Student: The target is a bacterial four helix bundle protein.

Target sequence: MYKTFNQMPIWKQAMNISMKVFKLSDKLPRKEDYGLTSQVRRSANSIGANIAEGFGRKHLKDKKNFYIFARGSVNETIHHLIYGVNIGYFNEDTVDKLIQEIKCLIYEINKVVKTLENWKPKI

Starting binder sequence: DDDDDDDDDDDDHNDALLEAFFEQVMEAAEEDAEDAFKALPKILKAGYKKGLTKKQLHEILQFAAPIFHLDEEDEEEFEEFIKALQ

The two are predicted to dock like this:
């Protein structure tokens, strides 16, 4: 049994992505400090933060919702990465490799959400 | 109902029974994760005695895994426990 959220492989994947986003965005010009740099770092870090919060939630619906929020943060991170490529800040091949890692994380998040939804009561 | 005998006789009884055990997992998890983890073998064994298949017990285990934060070693242990049920 994982005793803390940081033992979970899914959280470790999220943290690894956050670190790669940090390194990628560290090369951005200072005019982006409160723009793309801040936005992509926040969205990437939110992936792991939402997984950690889901770990601490006892109620199934709350736990599921935080994994859904983590998935939302994944999509926002992808948006910022693509935007950074399109405006010429990020190398396309570098971002494509990172997006492949992010897709692996989406797959793992979707498995958790599906498991928590497989039993769906009718009201 | 009557028209659904070959489907509802088996699937609805097993689905309703399976759902009841999913609810036991959820209720156990809401009390204390450590106590709920210790209760999981009892839940699986009780389900088997009441007529759940080993495939359905694996479904309960898959449902419990993200709720109790089961690691790979825990899941292997419970899979062997289910396999050994008589």
């Amino acid at each position: 049994m994982y005793k803390t959220f940081n033992q979970m492989p899914i959280w470790k994947q999220a943290m690894n992505i956050s670190m790669k986003v940090f390194k990628l965005s560290d090369k951005l010009p200072r005019k982006e400090d409160y723009g793309l740099t801040s936005q992509v770092r926040r969205s990437a870090n939110s992936i792991g933060a939402n997984i950690a919060e889901g770990f601490g939630r006892k109620h199934l619906k709350d736990k599921k919702n935080f994994y859904i929020f983590a998935r939302g943060s994944v999509n926002e991170t992808i948006h910022h990465l693509i935007y950074g490529v399109n405006i010429g800040y990020f190398n396309e091949d570098t971002v494509d490799k990172l997006i492949q890692e992010i897709k692996c994380l989406i797959y793992e998040i979707n498995k958790v959400v599906k498991t928590l939804e497989n039993w769906k009561p009718k009201i | 109902d009557d028209d659904d005998d070959d489907d509802d006789d088996d699937d609805d009884h097993n689905d309703a029974l399976l759902e009841a055990f999913f609810e036991q997992v959820m209720e156990a998890a809401e009390e204390d994760a450590e106590d709920a983890f210790k209760a999981l073998p009892k839940i699986l064994k009780a389900g088997y005695k009441k007529g759940l298949t080993k495939k359905q017990l694996h479904e309960i285990l898959q449902f419990a895994a993200p709720i109790f934060h089961l690691d790979e070693e825990d899941e292997e242990e419970f899979e062997e426990f289910i396999k050994a049920l008589q």

Tutor: Every structure and effect described here is computed by modelling the interface, not measured.

Student: Binder E23 rests against target W119, A33 has no steady contact, and D71 hydrogen-bonds to the target's M1 backbone and touches its Y2. Would E23G, A33G and D71E make the binder better?

Tutor: Probably not; the prediction looks worse. No reliable pose emerges, but glycines may loosen the helices, and the longer glutamate may misplace the hydrogen bond.

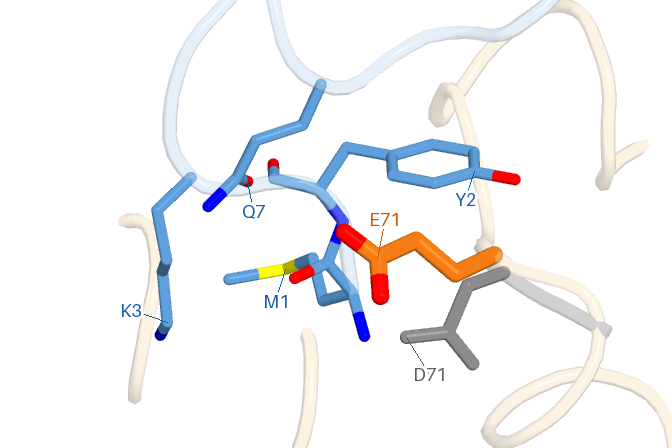
D71E overlaid on the earlier pose, with the old side chain gray, the new orange, and target M1, Y2 and K3 blue. The close-ups each come from a single predicted structure, whose polar contacts are dashed; only those that persist from model to model count as bonds in the text.

Student: Binder E19 lies against target W119, while L70 grazes target M1 and Y2. How does predicted affinity change with E19Q and L70M?

Tutor: It holds steady, and the mutant's placement is too uncertain to explain why. The starting sequence remains the working design, the basis for comparison.

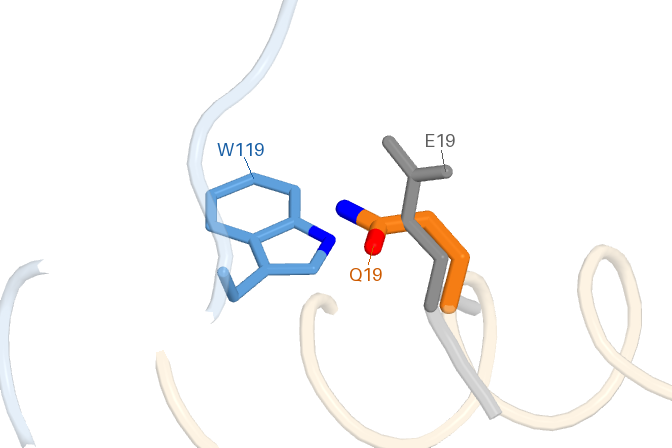
E19Q overlaid on the earlier pose beside target W119.

Student: Binder E30 brushes target K58, and F37 meets target M1. Is binding preserved, improved or reduced following E30M and F37W?

Tutor: Reduced, in the prediction. The new contacts are uncertain, though tryptophan might crowd target M1, and methionine gives up a negative charge near the lysine.

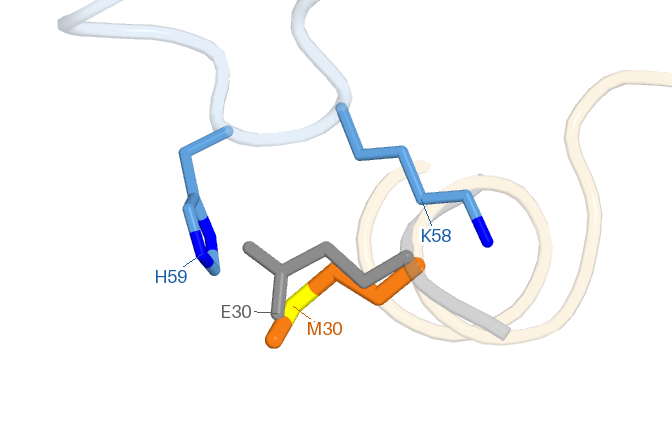
E30M overlaid on the earlier pose near target K58 and H59.

Student: Would A33F and D71M help, replacing the binder's noncontacting alanine and the aspartate that holds target M1 and Y2?

Tutor: Probably not; this looks worse. There is no dependable pose, but methionine cannot reproduce aspartate's hydrogen bonding, which may matter.

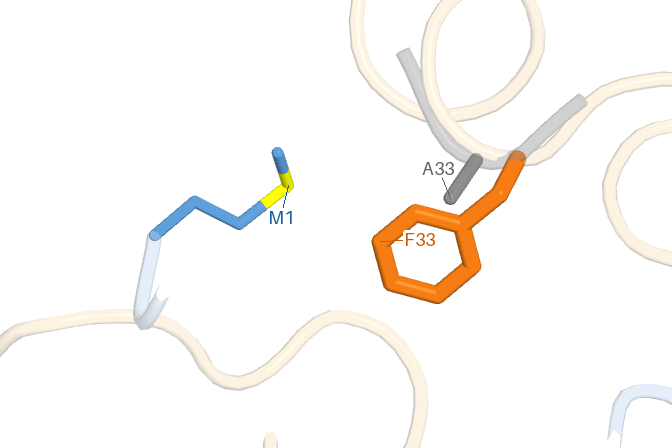
A33F overlaid on the earlier pose near target M1.

Student: Binder M26 sits against target L60 and W119, while F63 only skims target T115 and W119. What happens to affinity with M26Y and F63L?

Tutor: Predicted affinity holds steady, so neither is kept. The mutant's contacts are too uncertain to supply a reason.

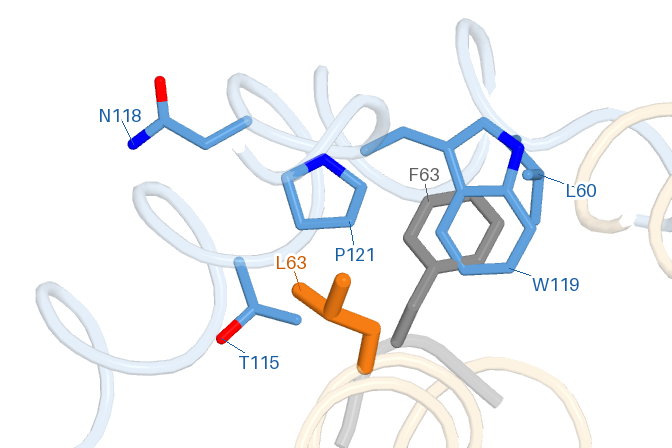
F63L near target L60, T115 and W119.

Student: Binder F37 and D71 both contact target M1. Is binding preserved, improved or reduced following F37L and D71L?

Tutor: Predicted binding is reduced. The geometry is unresolved, though losing the aspartate at binder position 71 is again a plausible cause.

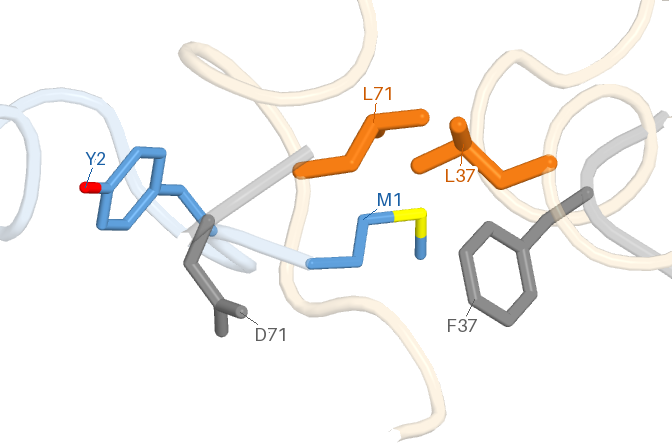
D71L and F37L overlaid on the earlier pose near target M1 and Y2.

Student: Binder E19 touches target W119, and D74 touches target M1 and hydrogen-bonds to its backbone. Would E19I and D74K make the binder better?

Tutor: Probably not; it looks worse. No trustworthy pose is available, but lysine may be repelled by the target's positively charged amino terminus.

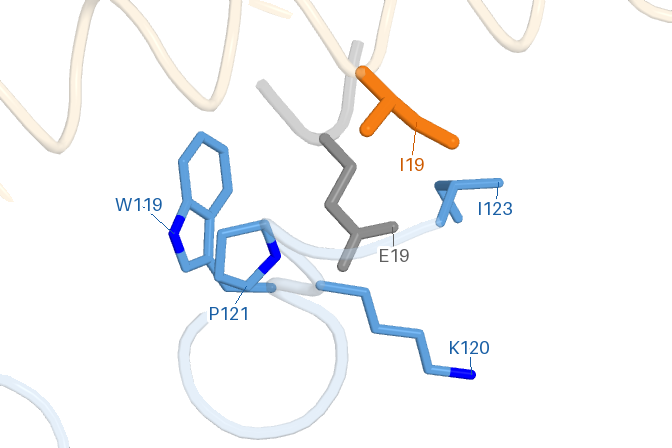
E19I near target W119, K120 and P121.

Student: Binder E34 forms a salt bridge with target K3, and D71 holds target M1 and Y2. How does affinity respond to E34Q and D71I?

Tutor: Predicted affinity falls. The new arrangement is unclear, but removing two acids probably weakens attraction to the start of the target chain.

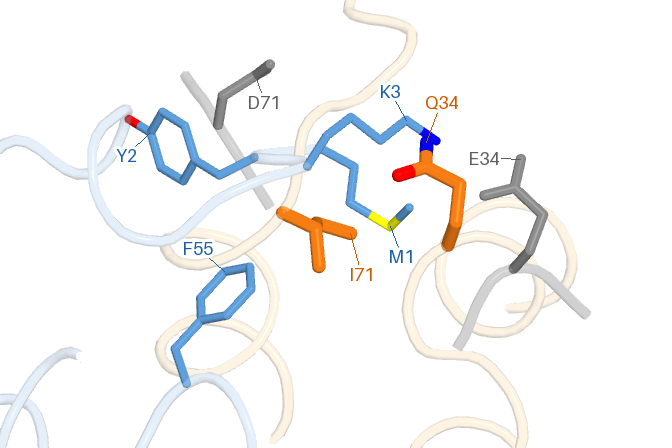
D71I and E34Q overlaid on the earlier pose near target M1, Y2, K3 and F55.

Student: E19A shortens a binder side chain touching target W119, and D71E lengthens one bonded to target M1. Is binding preserved, improved or reduced?

Tutor: Predicted binding is reduced, with no reliable pose. D71E has now appeared in two worse mutants, hinting that reach matters as well as charge, though neither isolates it.

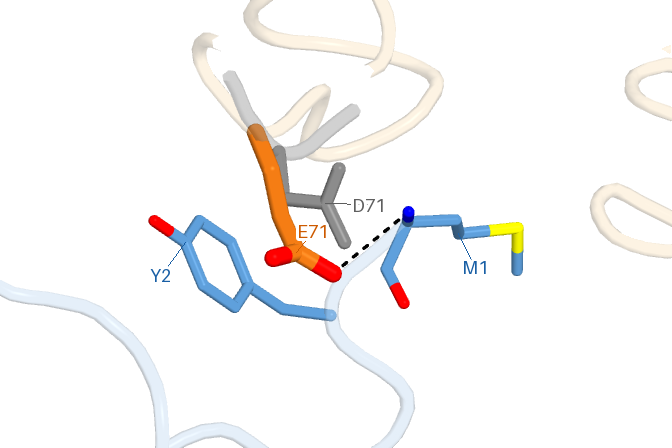
D71E beside target M1 and Y2.

Student: Binder E19 still rests on target W119, and A33 has no steady partner. Would E19Q with A33D help?

Tutor: Probably, yes; this becomes the working design. Binder Q19 hydrogen-bonds to the backbone of target N118 and K120, D33 grazes target M1 and K58, and F22 gains contact with target N118. E19Q brings no gain alongside L70M, so the added acid or the combination may be responsible.

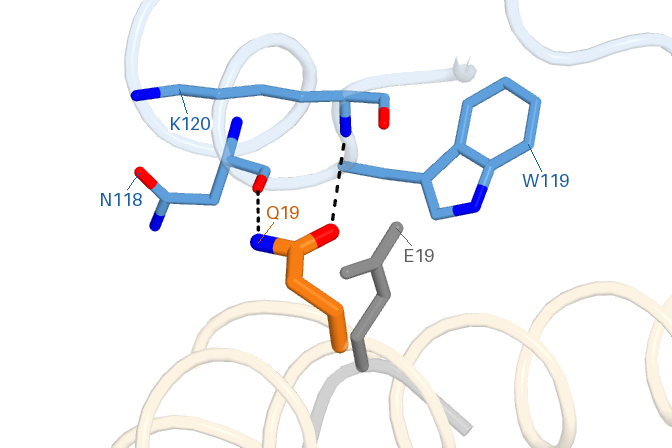
E19Q beside target N118, W119 and K120.

Student: Binder A29 barely reaches target K58, while P66 sits against target T115 and L116. What do A29Q and P66I do to affinity?

Tutor: Predicted affinity rises sharply, and both substitutions are kept. Binder Q29 lies against target K58, and I66 covers target V112, T115 and L116. Binder F63 gains target L116, while I67 loosens from target L60 and L116. Isoleucine plausibly fills this largely nonpolar patch better, though the credit cannot be divided.

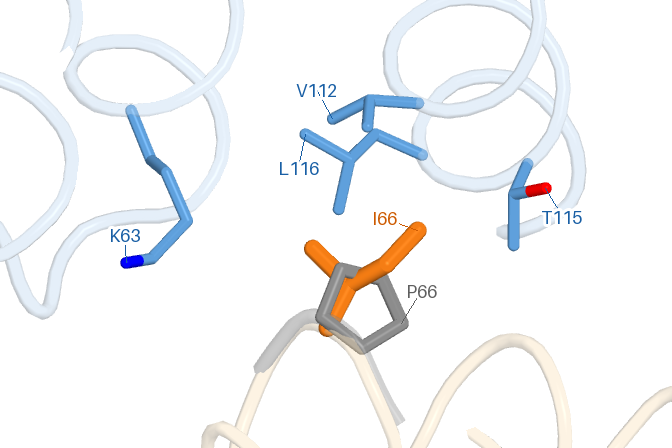
P66I among target K63, V112, T115 and L116.

Student: Binder F22 contacts target N118 and W119, and I67 now only skims target L60 and L116. Is binding preserved, improved or reduced following F22Y and I67V?

Tutor: Preserved, by prediction, so neither is kept. Binder Y22 retains the same partners and V67 skims target L60, as might be expected of conservative substitutions. A new salt bridge from binder D33 to target K58 brings no evident gain.

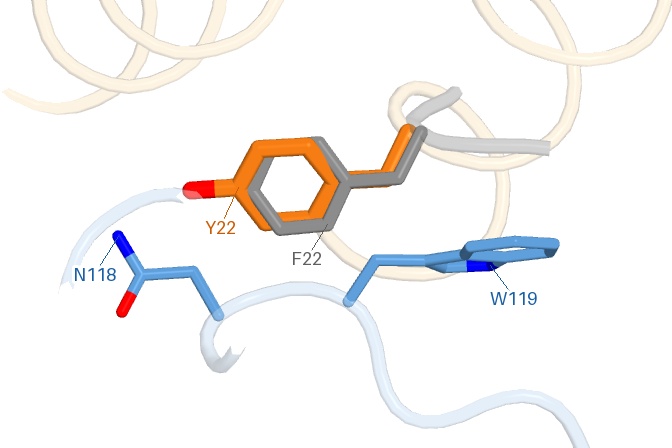
F22Y beside target N118 and W119.

Student: Binder F22 has those same partners, A36 has no steady one, and Q62 brushes target T115. Would F22Y, A36Q and Q62D make the binder better?

Tutor: Probably, yes; all three enter the working design. Binder Y22 and D62 keep the earlier contacts, Q36 and D33 settle against target M1, and Q29 hydrogen-bonds to the target's K58 backbone. Closer enclosure of M1 may explain the gain, but no substitution is isolated.

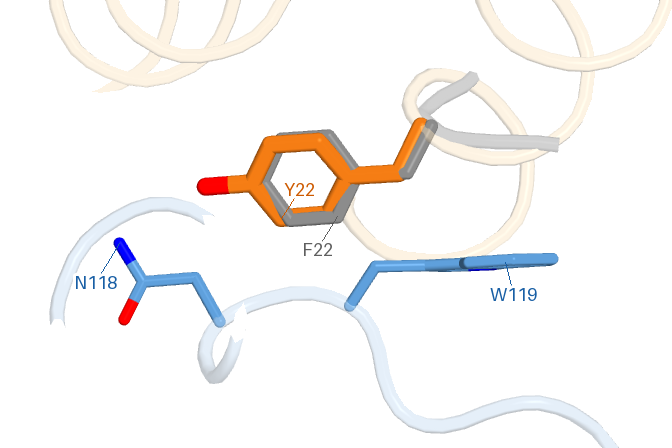
F22Y with target N118 and W119.

Student: Binder F63 now nestles among target L60, T115, L116 and W119, while D71 holds target M1 and Y2. How does affinity change with F63L and D71Q?

Tutor: Predicted affinity falls steeply. Binder L63 retains only target L60. Binder Q71 keeps the hydrogen bond but lacks the charge, and binder Q19, H69 and D74 also lose contacts. The missing acid may contribute, as may losing a ring now more engaged than at the start.

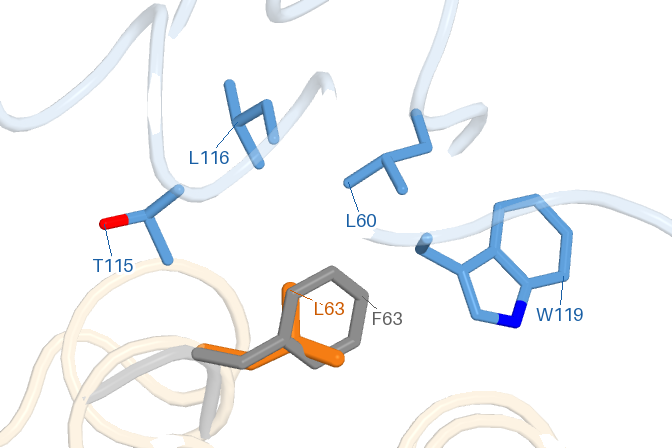
F63L among target L60, T115, L116 and W119.

Student: Binder Q19 bonds to the backbone of target N118 and K120 and touches W119; binder F37 meets target M1. Is binding preserved, improved or reduced following Q19H and F37M?

Tutor: Reduced, in the model. Binder H19 touches target W119 and P121 and keeps the K120 bond, but loses the N118 bond. Binder M37 still meets target M1, while M26 loses target L60 and W119. Histidine may fit this loop less well than glutamine.

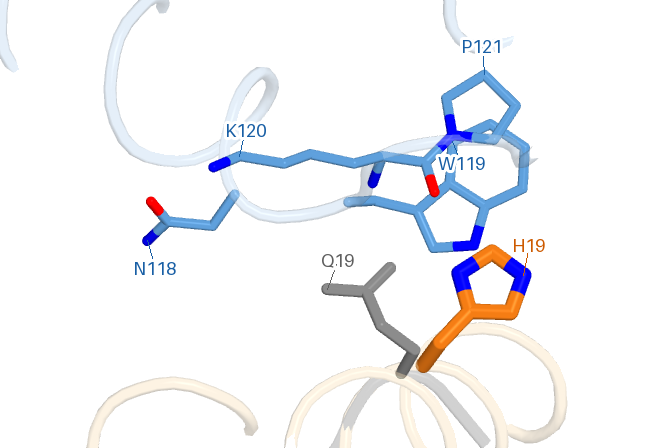
Q19H beside target N118, W119, K120 and P121.

Student: Binder F37 touches target M1, and I67 grazes target L60, K63 and L116. Would F37L and I67V help?

Tutor: Probably not; it looks unchanged, and the working design stays. Binder L37 meets target M1 and V67 meets target L60, though H69 loses its bond to the target's F55 backbone. Leucine seems adequate here, pointing to D71L as the likelier problem in its earlier pairing with F37L.

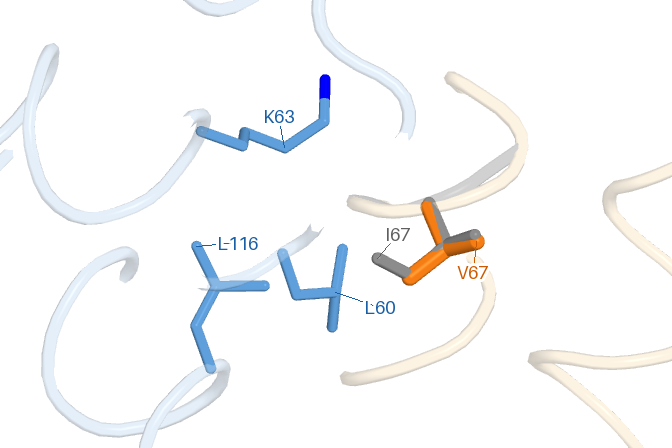
I67V near target L60, K63 and L116.

Student: Binder D11 and K83 have no steady target contacts. What happens to affinity with D11A and K83A?

Tutor: Predicted affinity holds steady, and neither is kept. Both alanines remain outside the interface, which probably explains it, although binder Q36 loses target M1.

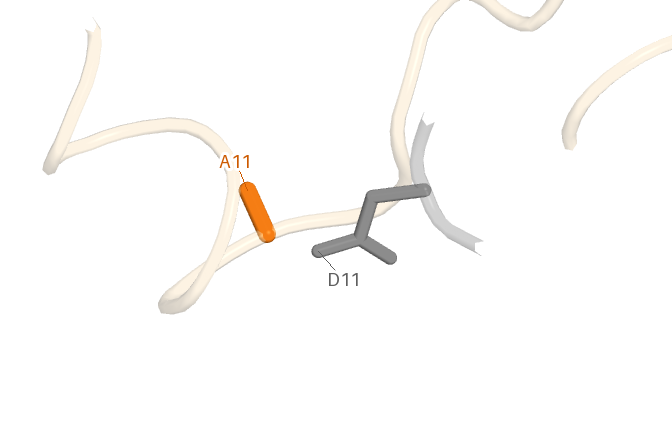
D11A with the old binder overlaid on the new pose and no target residue close enough to draw.

Student: Binder E23 skims target W119, M26 rests on target L60 and W119, and E75 has no steady partner. Is binding preserved, improved or reduced following E23Q, M26E and E75R?

Tutor: Predicted binding is preserved, so the working design stands. Binder Q23 hydrogen-bonds to target W119, E26 keeps methionine's partners, and R75 stays free. Binder I67 gains target L60 while H69 loses its bond to target F55, so gains and losses may cancel.

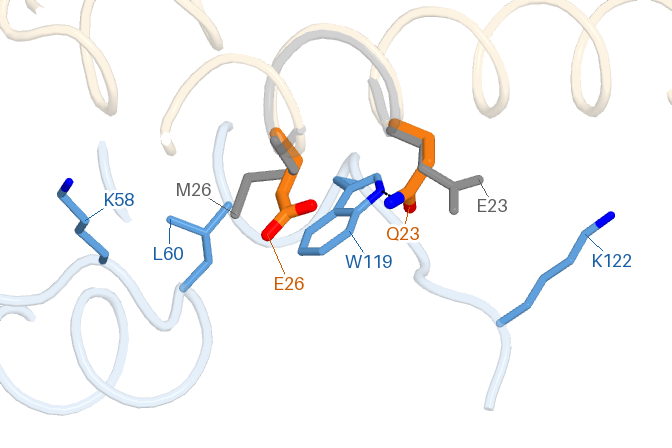
M26E and E23Q near target K58, L60, W119 and K122.

Student: Binder E23 skims target W119, while Q29 bonds to target K58 and E30 brushes it. Would E23W, Q29W and E30Y make the binder better?

Tutor: Probably not; it looks far worse. Binder W23 meets target W119 and K122, and Y30 meets target K58, but W29 loses the backbone bond. The pose shifts, and binder D74 no longer rests against target M1. The bulky rings may displace the binder.

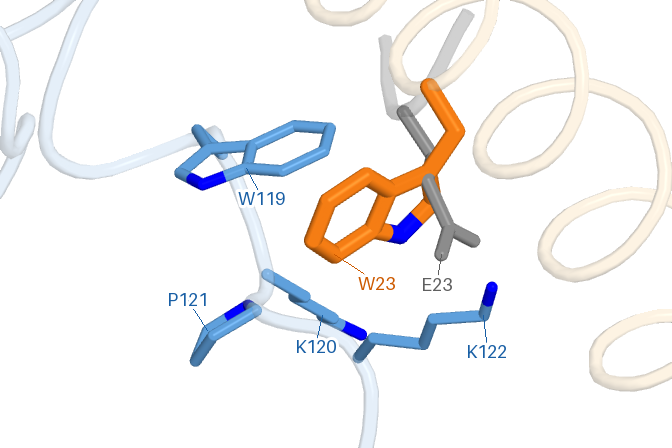
E23W beside target W119, K120, P121 and K122.

Student: Which design comes out best, and what does this target want?

Tutor: The best carries E19Q, F22Y, A29Q, A33D, A36Q, Q62D and P66I. It is predicted to bind far better than the start, with a confidently modelled interface.

Final sequence: DDDDDDDDDDDDHNDALLQAFYEQVMEAQEEDDEDQFKALPKILKAGYKKGLTKKQLHEILDFAAIIFHLDEEDEEEFEEFIKALQ

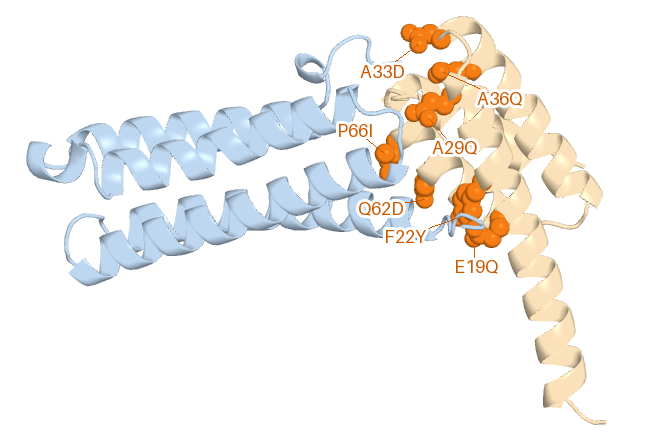
The final complex, with the target pale blue, the binder pale orange and substituted side chains as orange spheres.

Tutor: The predictions favor nonpolar side chains against target L60, V112, T115, L116 and W119, supplied by the binder's aromatic F63 and branched I66, with an aromatic ring at 22 beside target W119. They also favor glutamines at binder positions 19 and 29, which hydrogen-bond to the backbone of target loops.

Around target M1, Y2 and K3, they favor aspartates at binder positions 33, 71 and 74, supported by Q36 and a nonpolar residue at 37. Binder H69 bonds to target Y2, F55 and K63, although no mutant tests it.

They disfavor replacing binder D71, reversing the charge at 74, shrinking F63 once it is well packed, putting glycines in the helices, or crowding 23, 29 and 30 with large rings. Each warning is an inference from substitutions made together.